# Side-chain changes in a minibinder against a bacterial DUF2169 protein

The target was a bacterial DUF2169 domain-containing protein.

Target sequence: MSASICEPCEKHGLGIERVRYYPRQLINAADMTAEQEYFRQKLRRHNRYEHGWGVTCGLSVKPHNAVDGAPPWQVVVCPGYALGPQGDEILVPEAVAIDLATGAQTPLDPCADVWPCPPTGRMPSRRNPNVYLAIRYAECDTRPERVHPAGCGCNEAGCEYSRIRDAFELGILWELPKSHVDAAKWDSAWTTTVLAWKNDQTPDAAGVPVLRSPLPVPPCPECPSDPWVVLACIRLPDNPTAPITDAAISYVGRRVLYSVHALRLFLSA

Starting binder sequence: SKEENRRLRRIVASRLRITRIRIRRLSAAISPGQFPSGNVQVILALLKSDEEFLEKAQARLEAEAAAS

Modelled complex:
């Protein structure tokens, strides 16, 4: 615990580097990859420190009310956006159904652009009637192509993917992830600190605190322990053939991140 | 003075009204059972703390006005 206060969360990011280009420089795939990774890490760090994490918009969880009837133990995750605890952007561009018994994930629109990189999920063993539906950042390789062997040796051909597509993974968890518990503790401790500071100020005749000391500076957030963002808590019916209803879905455990812009709008009135 | 007390009561009432509006709006933006991020939690806590201070100030100023 005490080491986390003074220890950097980004052990691999000690002195992150980018390629410095100069005339006639030889450039290979590793150099291009390092440049991509540098900016990805900068964006992740920016998101973690400047914004925090949680659901920013959308990602509603609703019963799966298909035209052909309500399939058992299924819910739909609506389009939306979240920031993961590690700073990754999680975008769900089109609605996805998930089977809570198997973990199978299916786009609701068969023409959706989620192919060939479908969302993946893991099926947990059933042990608790209440589950958390969560989402994380994921990637999948796309656009396979034939690769020629190096040098003059032409006896072997390989296949490589030429693209990485941003994706997401839905997960079914039996307990609130540690990152949510840790974030709640951090949030509560910081709120207590700010309230103590506010209560130490001497009020004027109108009850406005007269500033006696500067506002404390928040400590850095703790290192994330997992990548999950909880979307909902779902009570599974005892009958495995029963559909999930609205009453079974609650947003208990759902972490919501309000942007600075949204907060300003709420406070501007 | 009576004039100063009346002026202060008007200031406190105005600030209390604004504070309560902000609490209502921010609370309504949070769906029941959601777990809001820490910046929302801190802001809401500070607003409720302000409300408590202003209610006490209002009561004190009203008592002073009645005693004069």
């Amino acid at each position: 615990m005490s080491a986390s206060i003074c220890e950097p969360c980004e052990k691999h990011g000690l002195g992150i580097e980018r390629v410095r280009y100069y005339p006639r420089q030889l450039i290979n795939a590793a150099d291009m990859t390092a440049e991509q990774e540098y900016f990805r890490q900068k964006l992740r760090r920016h998101n973690r420190y400047e914004h925090g994490w949680g659901v920013t918009c959308g990602l509603s969880v609703k019963p799966h009310n298909a035209v052909d009837g309500a399939p058992p133990w299924q819910v739909v995750v609506c389009p939306g956006y979240a920031l993961g605890p590690q700073g990754d952007e999680i975008l769900v561009p089109e609605a996805v159904a998930i089977d809570l018994a198997t973990g199978a994930q299916t786009p609701l629109d068969p023409c959706a652009d989620v192919w060939p990189c479908p969302p993946t999920g893991r099926m947990p063993s059933r042990r608790n009637p209440n589950v958390y539906l969560a989402i994380r950042y994921a990637e999948c390789d796309t656009r396979p192509e034939r690769v020629h062997p190096a040098g003059c040796g032409c006896n072997e051909a390989g296949c490589e993917y030429s693209r990485i597509r941003d994706a997401f993974e839905l997960g079914i968890l039996w307990e609130l992830p540690k990152s949510h518990v840790d974030a709640a503790k951090w949030d509560s401790a910081w709120t207590t600190t700010v309230l103590a500071w506010k209560n130490d100020q001497t009020p004027d005749a109108a009850g406005v605190p007269v500033l006696r000391s500067p506002l404390p500076v928040p400590p850095c957030p703790e290192c994330p322990s997992d990548p999950w963002v909880v979307l909902a808590c779902i009570r599974l019916p005892d009958n495995p053939t029963a559909p999930i209803t609205d009453a079974a879905i609650s947003y208990v455990g759902r972490r919501v991140l309000y942007s600075v812009h949204a907060l300003r709008l709420f406070l501007s009135a | 003075s009576k004039e100063e007390n009346r002026r202060l009561r008007r200031i406190v009432a105005s600030r209390l009204r604004i504070t309560r509006i902000r609490i209502r709006r921010l609370s309504a933006a949070i769906s029941p059972g959601q777990f809001p991020s820490g910046n929302v939690q801190v802001i809401l806590a500070l607003l409720k703390s302000d409300e408590e201070f202003l209610e006490k100030a209002q009561a004190r100023l009203e008592a002073e006005a009645a005693a004069s």

Nothing was measured experimentally: all structures and binding effects are computational predictions.

## The helical faces

Round 1 changed the binder by Leu8→Phe/Val42→Ala/Ala45→Phe. Leu8, in the first helix, had grazed target Ala205 and Ala206. In the second helix, Val42 had rested against target Thr191 and Val194, and Ala45 against target Leu195. The predicted effect on binding was an impairment, so the parent sequence, the best design to that point, was kept. The variant could not be placed reliably on the target. Shrinking one nonpolar side chain while enlarging others may have spoiled the fit, but no single change could be blamed.

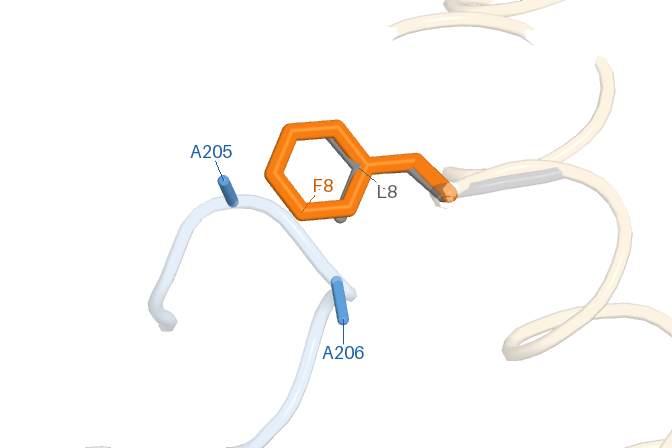
Leu8→Phe near target Ala205 and Ala206, with the variant laid onto the earlier design's pose, the old side chain gray, the new one orange and target residues blue. The close-ups each come from a single predicted structure, whose polar contacts are dashed; some don't hold up in repeat predictions, and the text doesn't count them.

Round 2 introduced Ile43→Trp/Ser49→Gly/Arg60→Glu in the second helix. Ile43 had contacted target Leu267, Ser49 had hydrogen-bonded to target Lys198, and Arg60 to the backbone of target Ala205. The computed binding verdict was unfavorable, and the changes were dropped. The binding geometry was uncertain. Glycine has no hydroxyl and glutamate cannot replace arginine as a hydrogen-bond donor, so lost polar contacts may have contributed, as may the bulk of tryptophan.

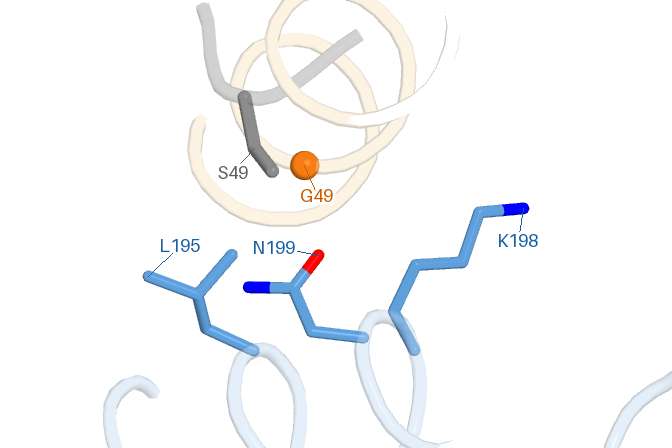
Ser49→Gly beside target Leu195, Lys198 and Asn199.

## The connecting loop and its flanking helices

Round 3 tested Phe35→Asp/Pro36→Ser/Asn39→Val. In the binder's loop, Phe35 had lain against target Ala184, Gly253 and Arg255, with backbone hydrogen bonds to target Arg254 and Val256. Pro36 had brushed target Asp187, Arg255 and Val256, and Asn39, early in the second helix, had contacted target Leu263. Predicted affinity stayed about level with that of the parent sequence, which was retained. Asp35 kept the backbone bonds and formed a salt bridge with target Arg255, but sat close to the like charge of target Asp187, so attraction and repulsion may have offset each other. Ser36 and Val39 made only marginal contact.

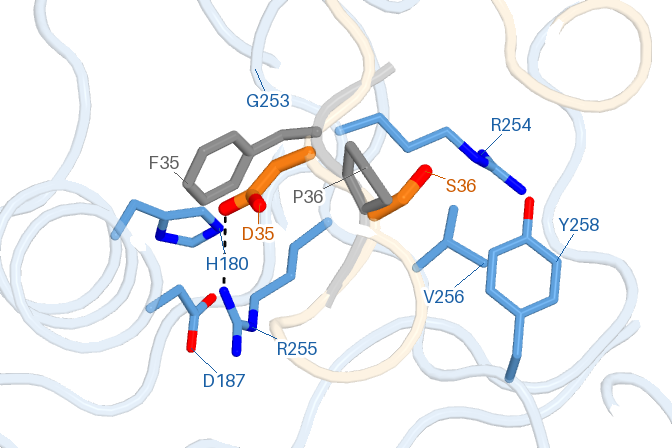
Phe35→Asp/Pro36→Ser among target Asp187, Arg254, Arg255, Val256 and Tyr258.

Round 4 applied Leu47→Lys/Asp50→Asn/Arg60→Tyr to the second helix. Leu47 had lightly touched target Leu267, Asp50 had formed a salt bridge with target Lys198, and Arg60 had bonded to the target's Ala205 backbone. Modelled against the target, the variant showed a loss in affinity and was discarded. No dependable binding mode emerged. Removing the charge that paired with target Lys198 was a plausible cause, though it was not tested separately.

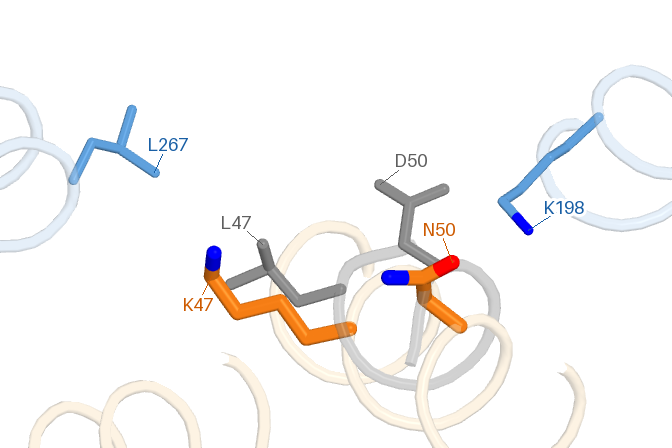
Asp50→Asn/Leu47→Lys with target Lys198 and Leu267.

Round 5 combined Arg22→Tyr/Phe35→Tyr/Arg60→Met. Arg22, in the first helix, had hydrogen-bonded to the backbone of target Leu267, and Arg60 to that of target Ala205. Phe35 had lain between target Ala184 and Arg255. The prediction was a probable impairment, and the parent sequence stood. The model gave no trustworthy placement, so contacts could not explain the result. Arg60 had now been replaced in several weaker variants, but always alongside other changes.

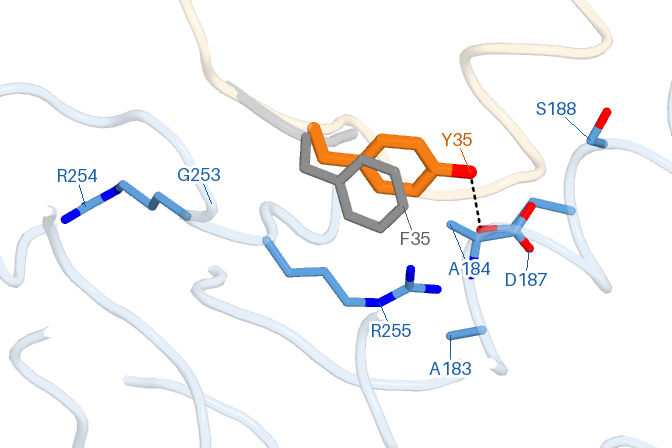
Phe35→Tyr near target Ala184, Asp187, Gly253 and Arg255.

Round 6 made the single change Phe35→Gln, replacing the loop's aromatic contact with target Ala184, Gly253 and Arg255. The computed verdict was strongly favorable, and the variant became the parent sequence. Gln35 preserved the backbone pairing with target Arg254 and Val256, and added hydrogen bonds to target Arg255 and the backbone of target His180. Elsewhere, binder Ser31 met target Tyr251 and binder Val42 reached target Trp190. A neutral amide probably suited this site because it could both donate and accept hydrogen bonds, without the repulsion that aspartate faced from target Asp187.

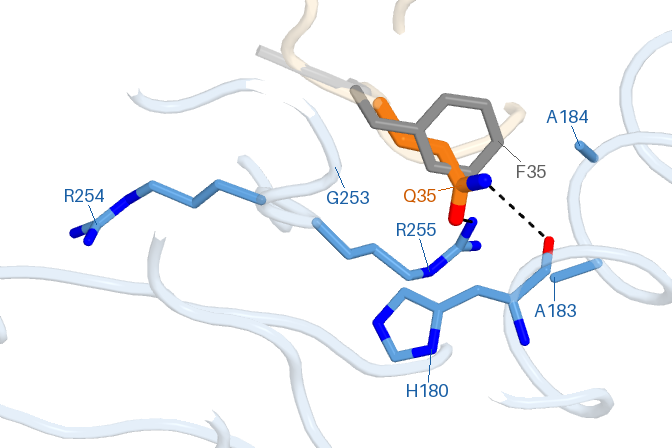
Phe35→Gln among target His180, Ala184, Gly253, Arg254 and Arg255.

## Contacts from target Lys198 to Pro209 and at Leu267

Round 7 introduced Arg15→His/Arg22→Leu/Ala57→Leu. In the parent's first helix, Arg15 had formed a salt bridge with target Asp204 and leaned on target Val208, while Arg22 had contacted target Leu267 and bonded to its backbone. Ala57, in the second helix, had skimmed target Ala206. Predicted affinity sank far below that of the parent sequence, and the variant was set aside. His15 and Leu57 made no stable contact, and Leu22 still touched target Leu267 but could not hydrogen-bond to it. Binder Ile43, Phe53 and Leu54 also lost contacts, suggesting that the changes together loosened both helices from the target.

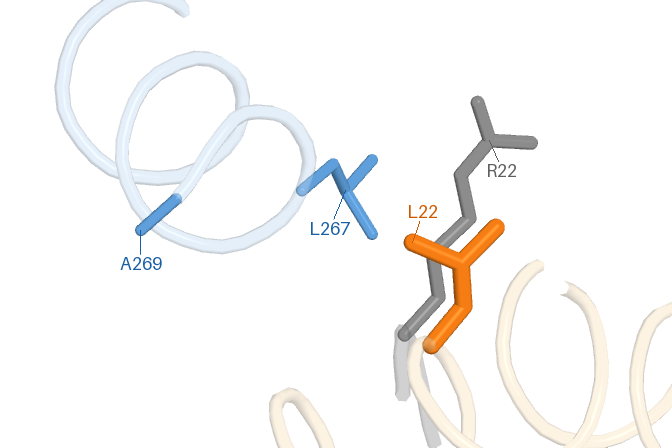
Arg22→Leu beside target Leu267 and Ala269.

Round 8 tested Val12→Ala/Ser27→Thr/Phe53→Asp. In the first helix, Val12 had only grazed target Ala206, and Ser27 had had no lasting contact. Phe53, in the second helix, had rested on target Val208 and Pro209. The variant showed a predicted gain in affinity, and all three changes were carried forward. Asp53 formed a salt bridge with target Lys198 and contacted target Pro203, Ala12 settled against target Ala206, and Thr27 stayed out of contact. Binder Ile11, Leu54 and Arg60 gained contacts along target Ala205 to Gly207, although binder Arg15 lost its salt bridge. The new charge pair and a closer approach to this target loop may both have helped.

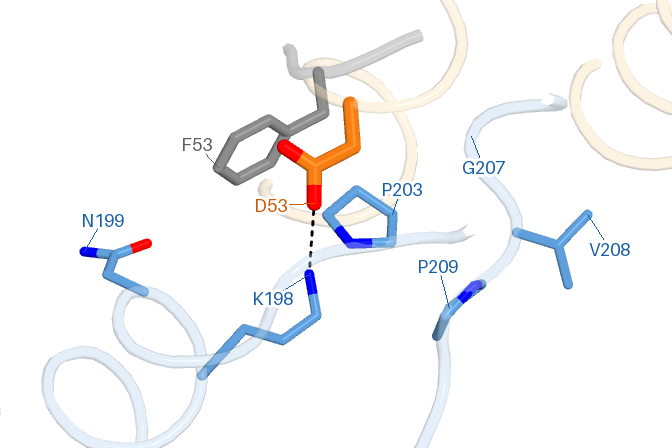
Phe53→Asp near target Lys198, Pro203, Val208 and Pro209.

Round 9 made Ser49→Asp alone, at a second-helix position that had hydrogen-bonded to target Lys198. The predicted effect was a large impairment, and serine was kept. Asp49 formed a salt bridge with that lysine and touched target Leu195, while binder Ala57 lost contact with target Ala206. The new contacts did not themselves explain the loss. Binder Asp50 and Asp53 already engaged the lysine, so another carboxylate may have crowded negative charge together, or been costly to strip of water beside a leucine.

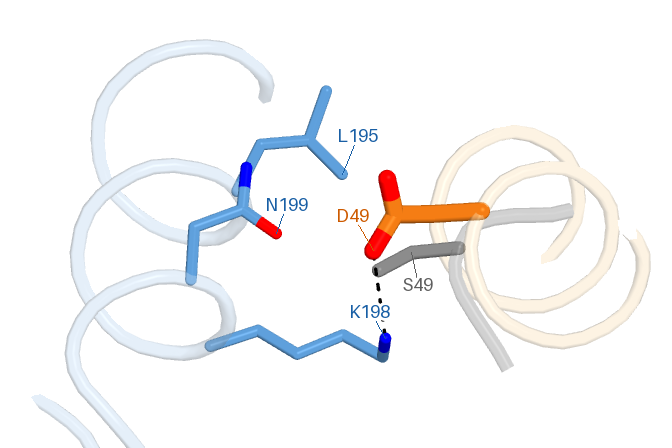
Ser49→Asp beside target Leu195, Lys198 and Asn199.

## The surfaces around target Tyr251 and Val208

Round 10 tested Gln34→Tyr in the binder's loop, where glutamine had lain against target Tyr251, Arg254 and Val256. The computed verdict was neutral, and the change was not adopted. Tyr34 touched the same residues, suggesting that the site had room for a ring but gained little from it.

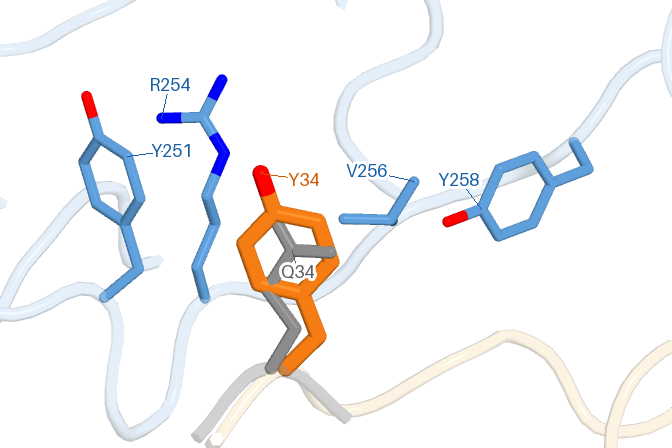
Gln34→Tyr against target Tyr251, Arg254 and Val256.

Round 11 combined Arg15→Asn/Gln34→Tyr/Leu54→Phe. Arg15 had contacted target Val208, Gln34 the patch around target Tyr251, and Leu54, in the second helix, target Gly207 and Val208. Expected affinity stayed level with that of the parent sequence, which was retained. Tyr34 and Phe54 kept their predecessors' partners, while Asn15 held only a faint contact with target Val208. Arginine at position 15 thus appeared replaceable, at least in this combination.

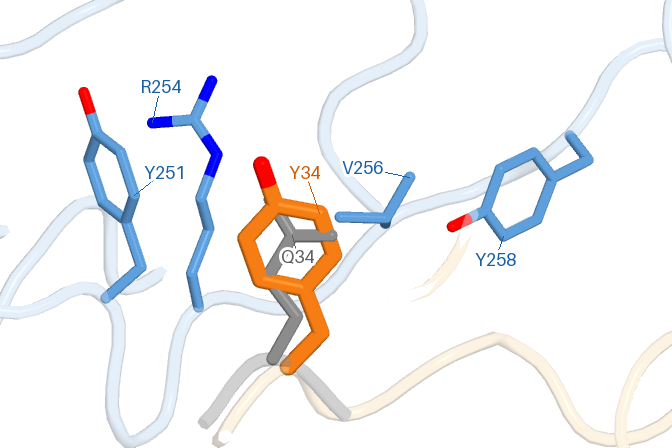
Gln34→Tyr, from the combined variant, with target Tyr251, Arg254, Val256 and Tyr258.

Round 12 introduced Ala29→Ile/Pro32→Ile/Asp50→Arg. Ala29, late in the first helix, had touched target Phe266 and hydrogen-bonded through its backbone to target Tyr258. Pro32, in the loop, had brushed target Tyr251, and Asp50 had paired with target Lys198. The modelled result was a loss in affinity, and the changes were discarded. Ile29 kept the earlier contacts and added packing with target Tyr258, while Ile32 remained peripheral. Arg50 lost the salt bridge and brought a positive charge near the lysine, which probably outweighed the added nonpolar contact, although the changes were not separated.

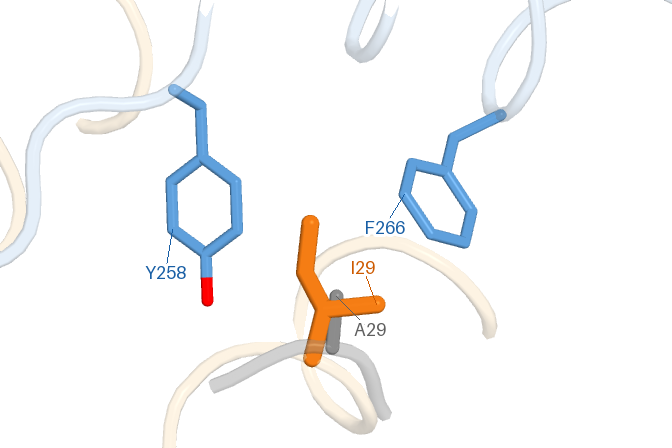
Ala29→Ile beside target Tyr258 and Phe266.

Round 13 examined Leu54→Phe alone, at the second helix's contact with target Gly207 and Val208. The prediction was essentially a wash, and leucine stayed. Phe54 covered the same residues, so either nonpolar side chain seemed adequate.

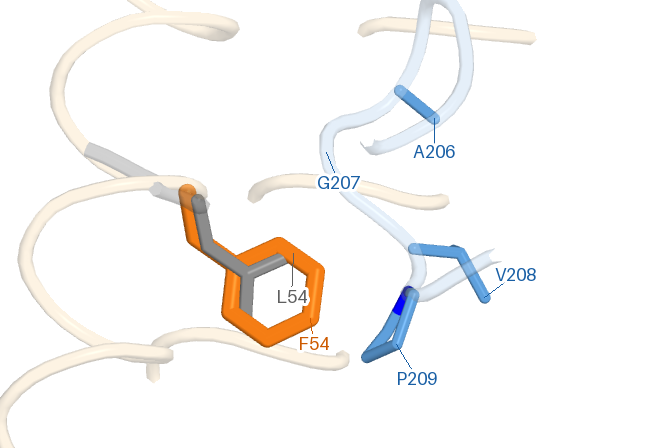
Leu54→Phe along target Ala206, Gly207, Val208 and Pro209.

Round 14 applied Arg22→Gln/Ser31→Gly/Gln34→Tyr. Arg22 had contacted target Leu267 and bonded to its backbone. In the loop, Ser31 had touched target Tyr251, and Gln34 target Tyr251, Arg254 and Val256. The computed verdict was favorable, and the variant became the parent sequence. Gln22 kept the hydrogen bond, Tyr34 kept the same partners, and Gly31 made no persistent contact. Binder Arg25 gained contact with target Phe266 and binder Pro36 with target Tyr258, while binder Gly38 lost a hydrogen bond to target Asp187. Because Gln34→Tyr had been neutral alone, the gain probably involved the other changes, perhaps through glycine letting the loop settle differently.

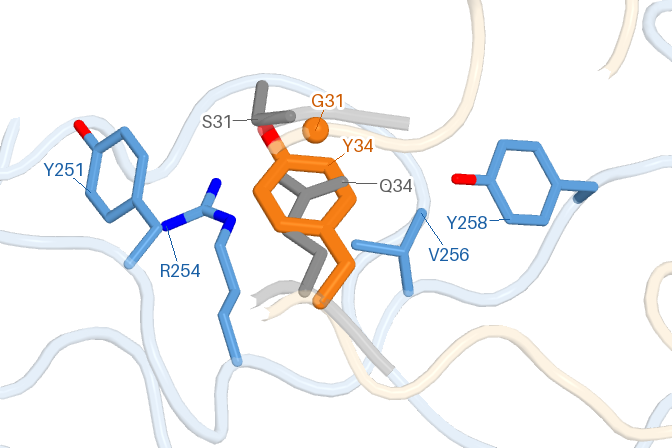
Gln34→Tyr/Ser31→Gly near target Tyr251, Arg254, Val256 and Tyr258.

## The target loop around Ala206

Round 15 made Arg15→Met, where arginine had reached from the first helix to target Val208. Predicted affinity fell below that of the parent sequence, and arginine was kept. Met15 made no lasting contact, binder Leu8 and Ile11 left target Ala206, and binder Asp53 left target Pro203. The first helix may have drawn away from this loop. Histidine had also lost the contact with target Val208, whereas the tolerated asparagine had kept a trace of it, so positive charge alone seemed an unlikely explanation.

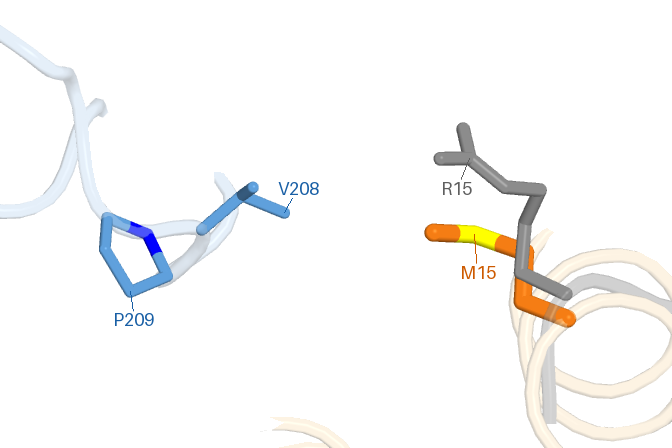
Arg15→Met near target Val208 and Pro209.

Round 16 tested Leu54→Gln, at the position that had covered target Gly207 and Val208. The variant showed a predicted loss in affinity and was not kept. Gln54 only grazed target Ala206 and Gly207. Binder Leu8 and Ile11 lost contact with target Ala206, and binder Arg25 with target Phe266. Since phenylalanine had been tolerated, this position appeared to need nonpolar character more than a particular shape.

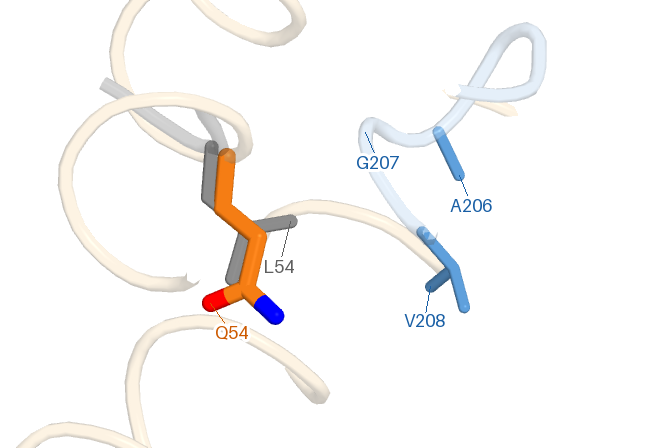
Leu54→Gln beside target Ala206, Gly207 and Val208.

## The interface as a whole

The best design came from round 14 and carried Val12→Ala/Arg22→Gln/Ser27→Thr/Ser31→Gly/Gln34→Tyr/Phe35→Gln/Phe53→Asp. It was predicted to bind far better than the starting design, and its interface was modelled with confidence.

Final binder sequence: SKEENRRLRRIAASRLRITRIQIRRLTAAIGPGYQPSGNVQVILALLKSDEEDLEKAQARLEAEAAAS

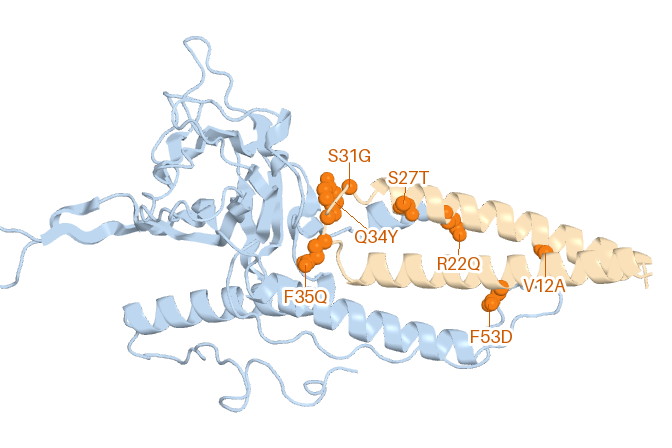
The final complex, with the target pale blue, the binder pale orange and side chains that differ from the start as orange spheres.

The predictions favored a binder loop that paired its backbone with target Arg254 and Val256, and most clearly a neutral, hydrogen-bonding glutamine at position 35 to engage target His180 and Arg255. Position 34 accepted glutamine or tyrosine. At target Lys198, they favored Ser49 flanked by acidic Asp50 and Asp53, although the evidence for each aspartate came from combined changes.

Along the target's Ala205 to Val208 loop, the predictions favored leucine or phenylalanine at binder position 54 and a side chain at 15 that stayed in touch with target Val208. More tentatively, they supported hydrogen-bond donors at binder positions 22 and 60 for the backbones of target Leu267 and Ala205, and keeping the nonpolar contacts of binder Val42, Ile43 and Ala45. They argued against aspartate at 49, glutamine at 54, methionine at 15 and, less directly, removing or reversing the charge at 50. An added salt bridge did not by itself ensure better predicted binding.